Interviewer: The target is a cytochrome c domain-containing protein from Thalassospira: MPEMNAERGKNLFAERGCVICHSVNNVGSDVATSLDASNMNVAREPFEFFARMWRGAHQMLALQQADLGYQIDFSGQDIADIFAFVQNSETQEDFTEEDLPDHIKEIIDNGPSISGK

The starting binder is an antibody Fv: VH: EVQLQESGPSLVKPSQTLSLTCSVTGDSVGGHRWSWIRKFPGNKLEYMGYINKKGKTLYHPSLKSRISITRDTSKNQYYLQLNSVTTEDTATYYCASLYNNVWGAGTTVTVSS VL: DIVLTQSPATLSVTPGDSVSLSCRASQSVSIYLHWYQQKSHESPRLLIKYASTRLSGIPSRFSGSGSGTDFTLSINSVETEDFGMYFCQQPKSSPRTFGGGTKLEIK

Here is the predicted structure of the unmutated complex.
């Protein structure tokens, strides 16, 4: 098992664009399931977390192409750190819109909402 | 076919408020981020700020004390107010949706006595 | 603010020449750099997003490269419609900033 760094995972979650579809601490989008540590449906074991990403990969890749214009590139260490962030409620409490690059916020600001598009 | 068009005065006196309107067609102003950008004489571009789909704004720090960006979803328009203008605010003002890669044609505003 | 420095300020060329325009950022912007073209009396037009991704409808003679702090827009075999101003923009940090521009003009 690689060492896991929740703080690096937070930065990756923001910078690589996971927030375009997922939310944590009400930051991000509701296109996909929230990844708050309090969410009972979030996998608590890293292999199950990766298995769920694999099963959802077709939809995730389609959305990445549509919304980002490219596929997000992850190493095994990157995914491990993201998993640590997803599990760590304390690190998630510090997650705010200030952590998002502007181009990521712009994509979220133009995505689907309850008030429509 | 999102389209944007600026309107407003071409001449404003120093110390007055510059008010511009961006009329949006082809999409709802309430569902997106909308920006104001200006181009100074000498071809310098400045990103002034935006209003997002939730109605929240972000402003360039140098303008924060005197800028306001608002919208009216019933008219499908969004607005720029810039208070206490000086000759240094003379520029061509663009409304834009950078996400959609759509800009208005621009409107030139001169600040002069 | 992230400062973007474009060079040269002016490029004078003959149609058919190939050119490279430089944009240097004061700090790393990763791949987050866009290139715009602005012709006289027109609004800016996005050519390249995220350093190297050409938008639909942009001729293949335009290409972008670079990451971090050093970025290049290349135009292979300049055509008469390509003359005008070229700006880089960083969309990473608020406020977004633009470079000072490079004027591409006919020799």

With each chain numbered sequentially, where is the site?

Designer: It centres on the target's acidic helix from D102 to N110, with E15 and the D67 to Y70 stretch alongside. All the structures and binding effects here are predictions and may be mistaken.

Interviewer: Is the first candidate, heavy-chain R33L with light-chain Y32N/R96F, a stronger binder than the starting baseline?

Designer: No, it is predicted to be far weaker, with no reliable placement. In the baseline, R33 in CDR-H1 forms salt bridges with target D102 and D109, and R96 in CDR-L3 with D102 and E106. Y32 in CDR-L1 hydrogen-bonds to the target's E15 backbone. Losing positive charge against an acidic helix is a plausible cause.

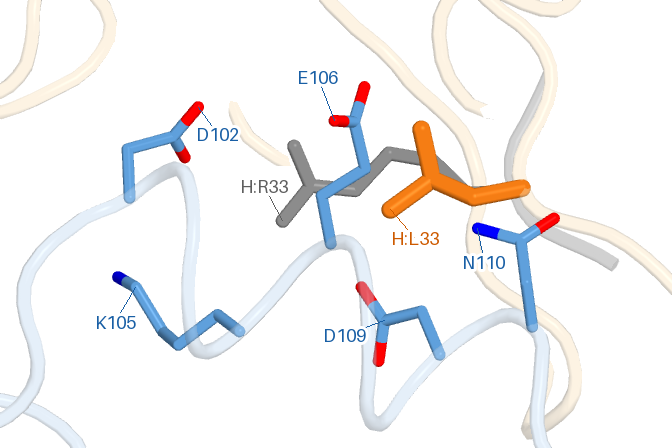
Heavy-chain R33L is overlaid on the earlier pose near target D102, E106 and D109, with the old side chain gray, the new orange and the target blue. Only one of the repeated predictions is pictured each time, with dashes for its possible hydrogen bonds; the text follows the consensus of the predictions, so the two can differ.

Interviewer: Is heavy-chain G31Y/R33N/L98H a neutral change?

Designer: No, it is predicted to be very detrimental, and the docking is uncertain. G31 in CDR-H1 and L98 in CDR-H3 only graze the target, so their bulkier or more polar replacements are hard to judge. Asparagine cannot supply R33's salt bridges, which may matter more.

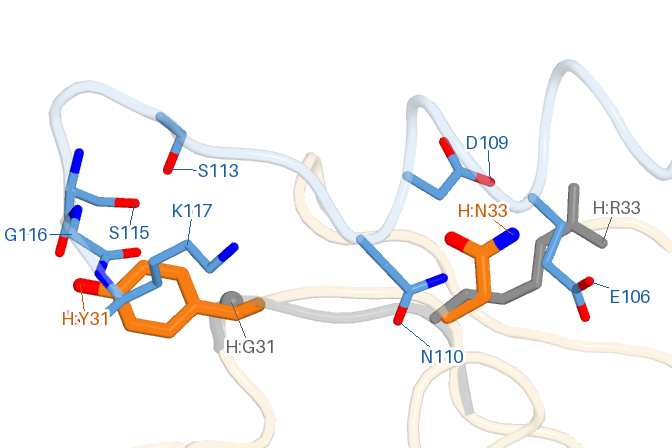
Heavy-chain G31Y/R33N is overlaid on the earlier pose near target E106, D109 and N110.

Interviewer: Does heavy-chain L58V/Y99N hurt binding?

Designer: Yes, badly, according to the prediction, which yields no trustworthy complex. L58 in CDR-H2 just brushes target K105, but Y99 in CDR-H3 lies against target E106, I107 and N110. A small, polar asparagine probably covers that surface poorly.

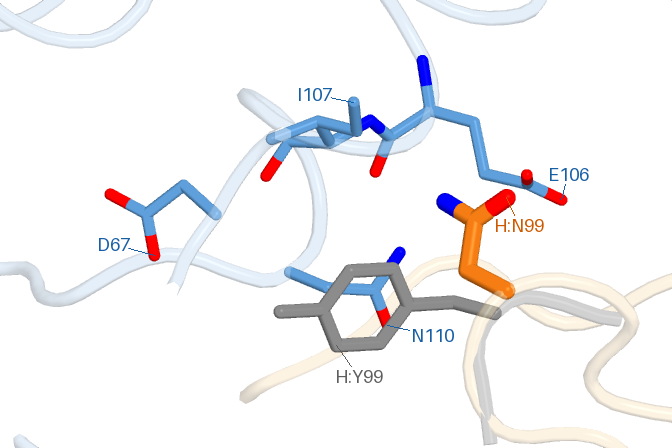
Heavy-chain Y99N is overlaid on the earlier pose near target E106, I107 and N110.

Interviewer: Is complex formation favoured or disfavoured by heavy-chain Y99G with light-chain Y50H?

Designer: Strongly disfavoured in the model, with no settled arrangement. Glycine removes the side chain at heavy-chain 99, while histidine shrinks the CDR-L2 ring resting on target Y70 and H103. Either could cost packing.

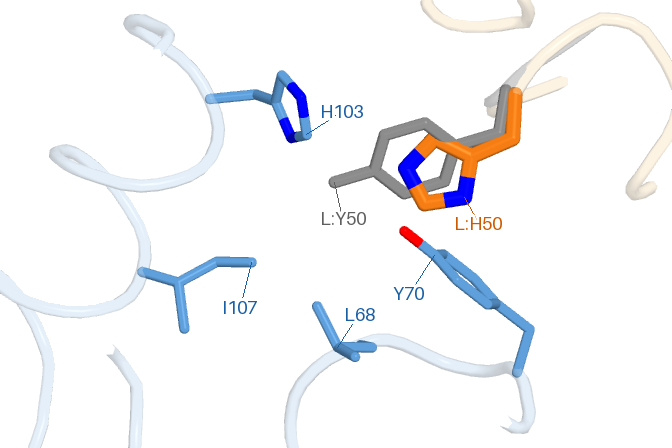
Light-chain Y50H is overlaid on the earlier pose near target Y70 and H103.

Interviewer: Does light-chain Y50M/T53V bind more strongly than the baseline?

Designer: Yes, it is predicted to be stronger. In CDR-L2, methionine keeps the packing against target Y70 and H103, though not the hydrogen bond to H103. Valine reaches target G69 and Y70, where threonine has no steady contact. Light-chain Y32 gains packing with target P101 and I104, and light-chain H34 with H103, while light-chain S94 loses its hydrogen bond to D102. Broader nonpolar contact seems to outweigh the lost bonds. This pair becomes the baseline.

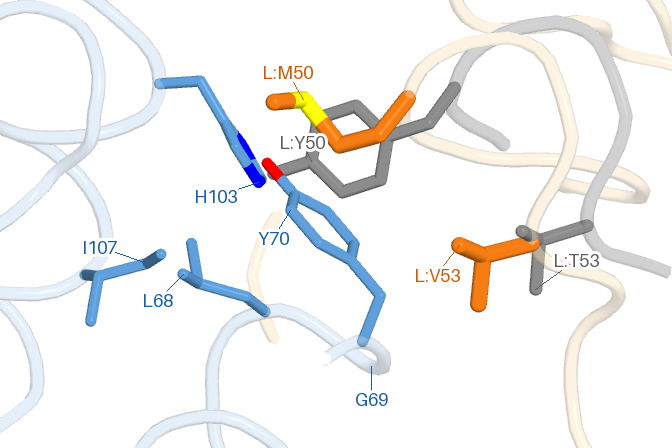
Light-chain Y50M/T53V is shown with target G69, Y70 and H103.

Interviewer: Is heavy-chain H32F/S97Q/Y99L neutral for binding?

Designer: No, it is computed to be beneficial. F32 in CDR-H1 trades histidine's hydrogen bond to target N110 for packing. L99 covers target E106, I107 and N110 as tyrosine does, and its backbone hydrogen-bonds to E106. Position 97 in CDR-H3 has no steady contact either way, and light-chain R96 loses some packing with target D102. Nonpolar side chains may fit better around N110, but no swap can claim the gain alone. All three enter the baseline.

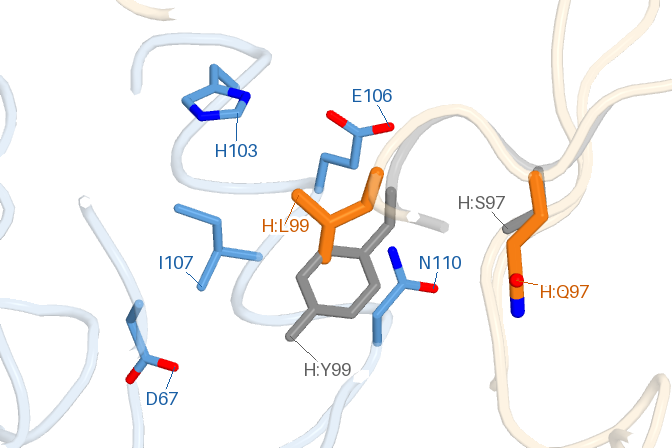
Heavy-chain S97Q/Y99L is shown with target E106, I107 and N110.

Interviewer: Does binding suffer with heavy-chain F32Y/N100R and light-chain M50Y?

Designer: Yes, the predicted loss is large. Heavy-chain Y32 still meets target N110, and position 100 in CDR-H3 stays out of steady contact. Light-chain Y50 regains its hydrogen bond to target H103 and touches L68, but light-chain H34 loses H103 and V53 loses G69. The ring may displace its neighbours, though that hardly explains so large a drop.

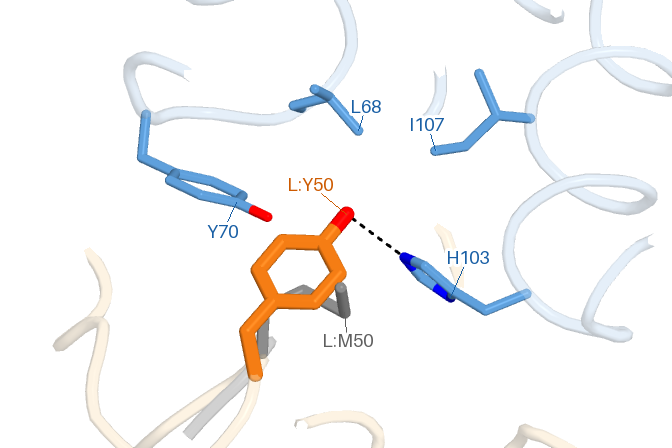
Light-chain M50Y is shown with target L68, Y70 and H103.

Interviewer: Does heavy-chain F32Y with light-chain Y32W/K49R favour or disfavour the complex?

Designer: It is predicted to disfavour it heavily. Tryptophan keeps the packing with target P101, H103 and I104 but lacks tyrosine's hydroxyl, and the bond to the E15 backbone disappears. Light-chain I31 loses target Y70, and V53 loses G69. Framework position 49 stays marginal. Heavy-chain Y32 adds a hydrogen bond to target K117, apparently too little compensation.

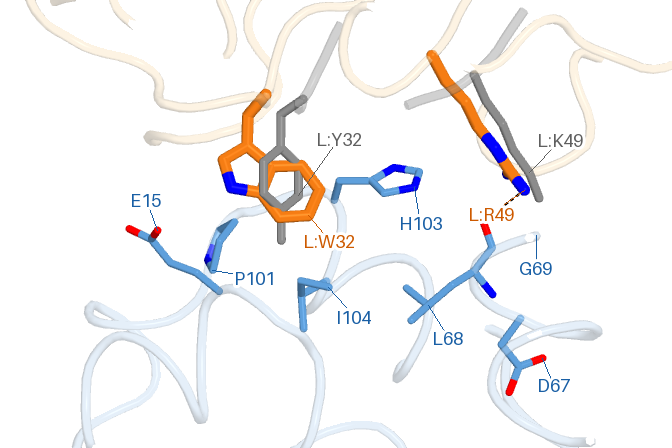
Light-chain Y32W/K49R is shown with target E15, L68, P101 and H103.

Interviewer: Is heavy-chain F32L with light-chain Y32R/M50R stronger than the baseline?

Designer: No, it is modelled as far weaker and binds in a different orientation. Heavy-chain L32 moves from target N110 to D102 and E106. Light-chain R50 forms salt bridges with target E97 and D109, while light-chain R32 makes only glancing contacts. Both arginines leave H103, suggesting that this patch suits uncharged side chains despite the acids nearby.

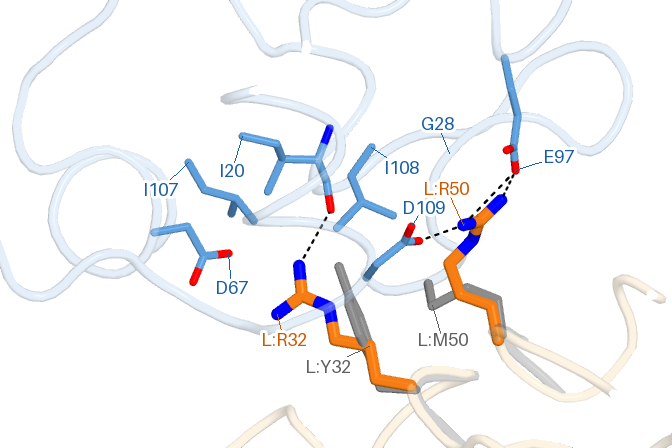
Light-chain Y32R/M50R is shown near target E97, I108 and D109, with the old binder overlaid on the new pose.

Interviewer: Is heavy-chain L99D/N100G with light-chain K49S a neutral change?

Designer: No, it is expected to be highly detrimental, and its position is unresolved. N100 and K49 have little contact to lose. Aspartate at 99 would put negative charge beside target E106 and strip nonpolar cover from I107, making it the likeliest cause.

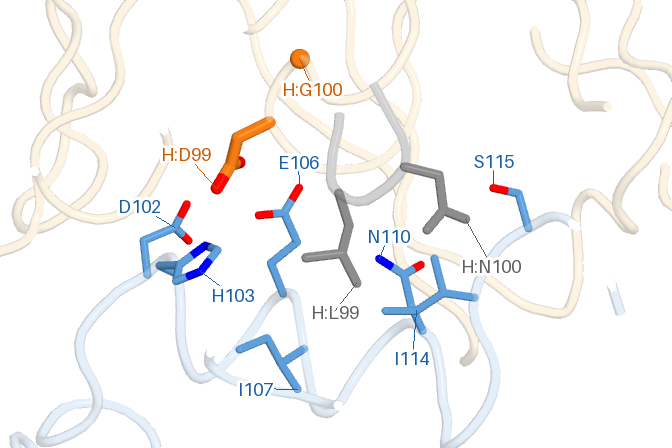
Heavy-chain L99D/N100G is overlaid on the earlier pose near target E106, I107 and N110.

Interviewer: Does heavy-chain G31L/L98G with light-chain P91Q hurt binding?

Designer: Yes, severely in the prediction, with no dependable docking. The heavy-chain positions are peripheral, but P91 in CDR-L3 nestles against target H103 and makes backbone hydrogen bonds with D102 and H103. Proline's rigidity may hold that loop in shape, which glutamine would not.

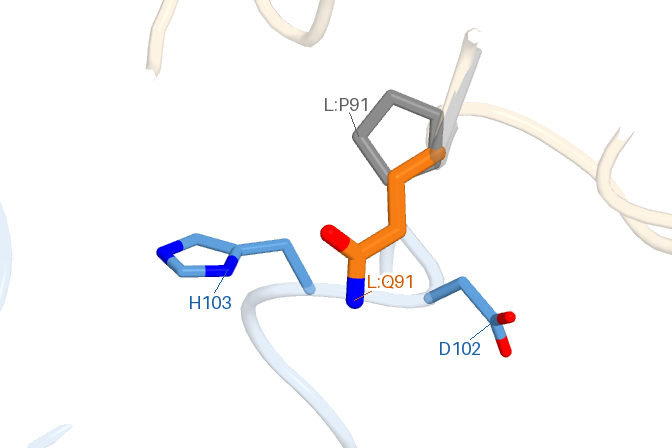
Light-chain P91Q is shown with target D102 and H103.

Interviewer: Is the complex favoured or disfavoured by heavy-chain R33K/N100R with light-chain R96S?

Designer: Greatly disfavoured, the model says, and it cannot place the binder reliably. Serine cannot form R96's salt bridges to target D102 and E106. Lysine keeps R33's charge but lacks the broad guanidinium group spanning D102 and D109. An arginine at 100, a position without steady contact, seems no substitute.

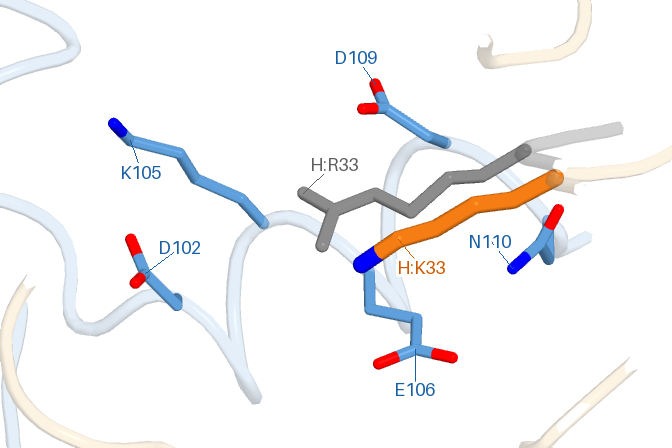
Heavy-chain R33K is shown with target D102, E106 and D109.

Interviewer: Does heavy-chain Y50F/K54E/N100S give a stronger binder?

Designer: No, a far weaker one is predicted, and the pose shifts. Position 50 in CDR-H2 only skims the target with either ring, and 100 stays clear. In the same loop as 50, K54 lies loosely near target E97, whereas glutamate ends up close to D109. Repulsion between those acids is a reasonable explanation.

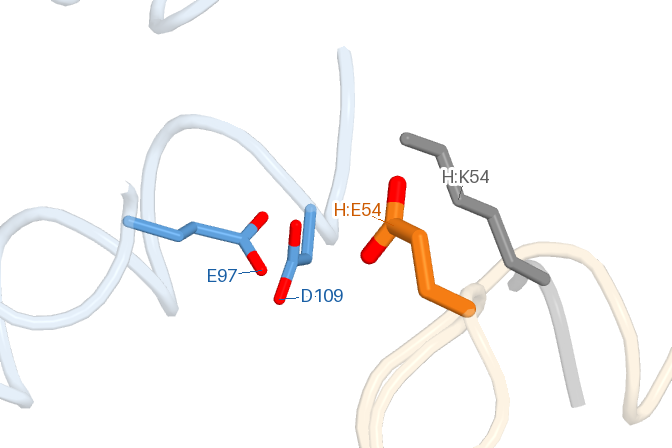
Heavy-chain K54E is shown with target E97 and D109.

Interviewer: Is heavy-chain R33K with light-chain Y32I/S94A neutral?

Designer: No, it is computed to be very harmful, with no credible placement. S94 in CDR-L3 now only grazes target D102. Isoleucine, though, cannot reproduce Y32's hydrogen bond to target E15 or its flat ring against P101, H103 and I104. R33K may add to the damage.

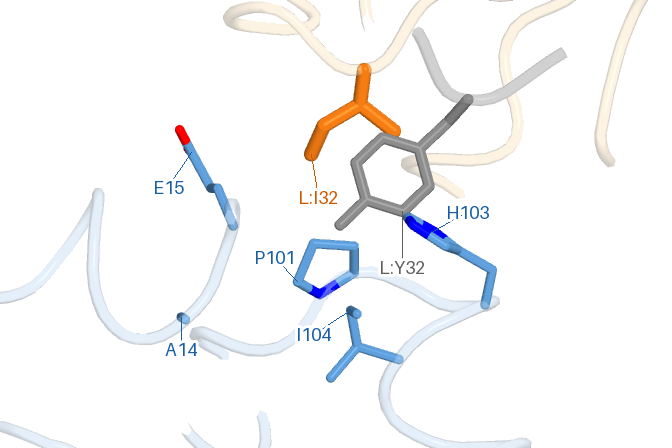
Light-chain Y32I is shown with target E15, P101, H103 and I104.

Interviewer: Does heavy-chain G31N with light-chain V53G/R96K impair binding?

Designer: Yes, it is predicted to hurt, though less drastically. Lysine keeps the salt bridges to target D102 and E106, and N31 remains peripheral. Glycine gives up valine's contact with target G69 and Y70, and light-chain H34 loses H103, so reduced packing may be responsible.

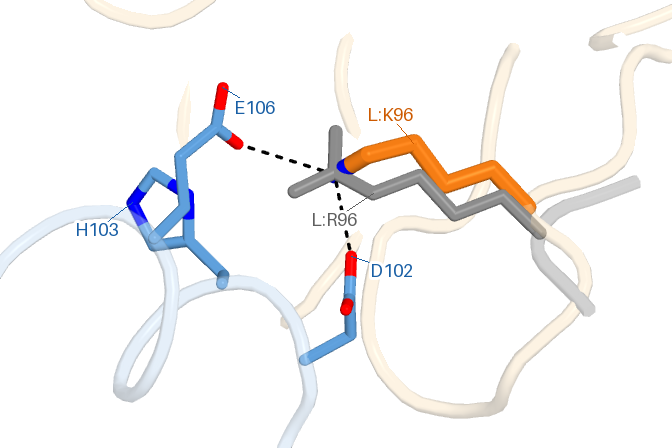
Light-chain R96K is shown with target D102, H103 and E106.

Interviewer: Is complex formation favoured or disfavoured by heavy-chain R33K/L99V with light-chain I31L?

Designer: Strongly disfavoured in the prediction, and the geometry is uncertain. Valine has less reach than leucine towards target I107 and N110, and I31L reshapes a CDR-L1 contact with target Y70. R33K again accompanies a large loss, but never appears alone.

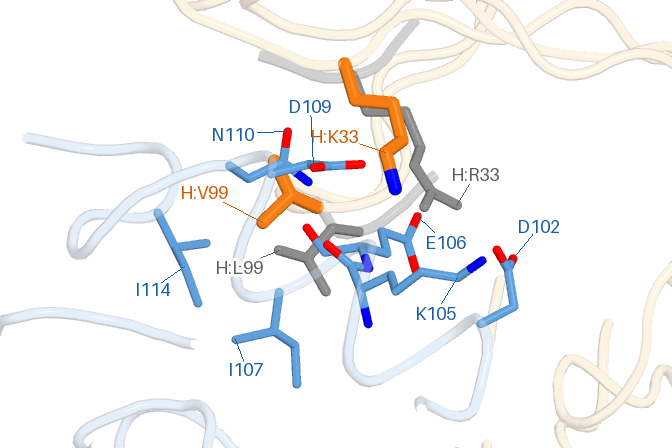
Heavy-chain R33K/L99V is overlaid on the earlier pose near target D102, E106, I107 and D109.

Interviewer: Is heavy-chain L99Y with light-chain K49F stronger than the baseline?

Designer: No, it is predicted to be far weaker, with a shifted pose. Tyrosine reaches target S113 but loses I107 and the backbone bond to E106. F49 now presses on target H103, while light-chain H34 loses H103 and V53 loses G69 and Y70. Since earlier baselines accommodate Y99, crowding by F49 may contribute.

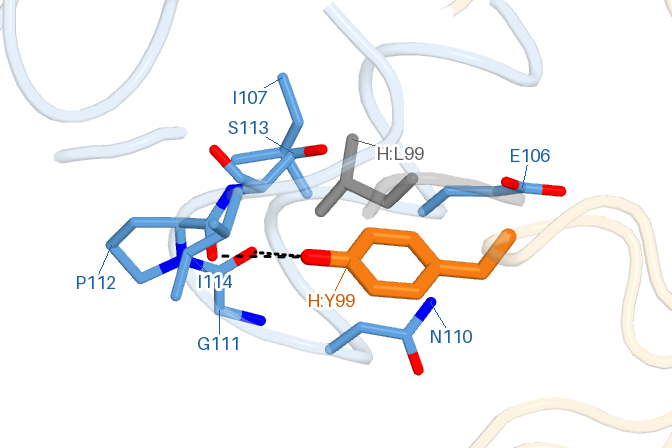
Heavy-chain L99Y is shown with target E106, I107, N110 and S113.

Interviewer: Which design comes out best overall?

Designer: The one with heavy-chain H32F/S97Q/Y99L and light-chain Y50M/T53V, predicted to bind far better than the start through a confidently modelled interface: VH: EVQLQESGPSLVKPSQTLSLTCSVTGDSVGGFRWSWIRKFPGNKLEYMGYINKKGKTLYHPSLKSRISITRDTSKNQYYLQLNSVTTEDTATYYCAQLLNNVWGAGTTVTVSS VL: DIVLTQSPATLSVTPGDSVSLSCRASQSVSIYLHWYQQKSHESPRLLIKMASVRLSGIPSRFSGSGSGTDFTLSINSVETEDFGMYFCQQPKSSPRTFGGGTKLEIK

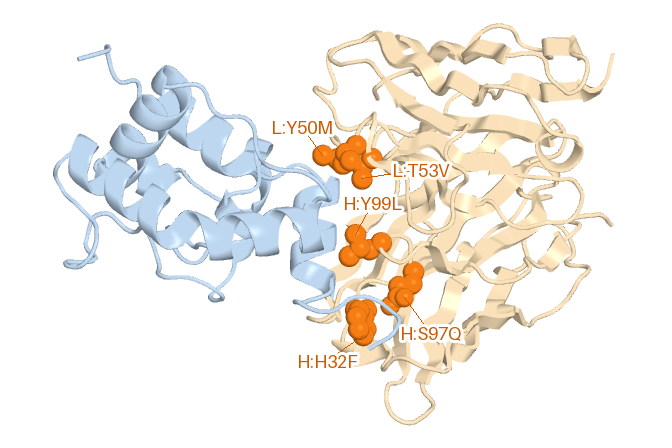
The whole final complex is shown with the target pale blue, the binder pale orange and the changed side chains as orange spheres.

Interviewer: What does this target want from a binder?

Designer: The predictions favour positive charge facing target D102, E106 and D109, supplied by arginines at heavy-chain 33 and light-chain 96, with heavy-chain N52 and K53 beside D109. They favour nonpolar packing around it: heavy-chain F32 and L99 along the helix near N110, and light-chain I31, M50 and V53 around target Y70. Target H103 is best enclosed by light-chain Y32, H34, M50 and P91, with the tyrosine bonding to target E15 and the proline's backbone to the helix.

Because the swaps come in groups, individual roles remain inferences. The predictions argue against replacing heavy-chain R33, even with lysine, against acids at heavy-chain 54 or 99, and against small side chains at 99. They also discourage arginines at light-chain 32 and 50, and bulk that disturbs the packing around target H103 and Y70.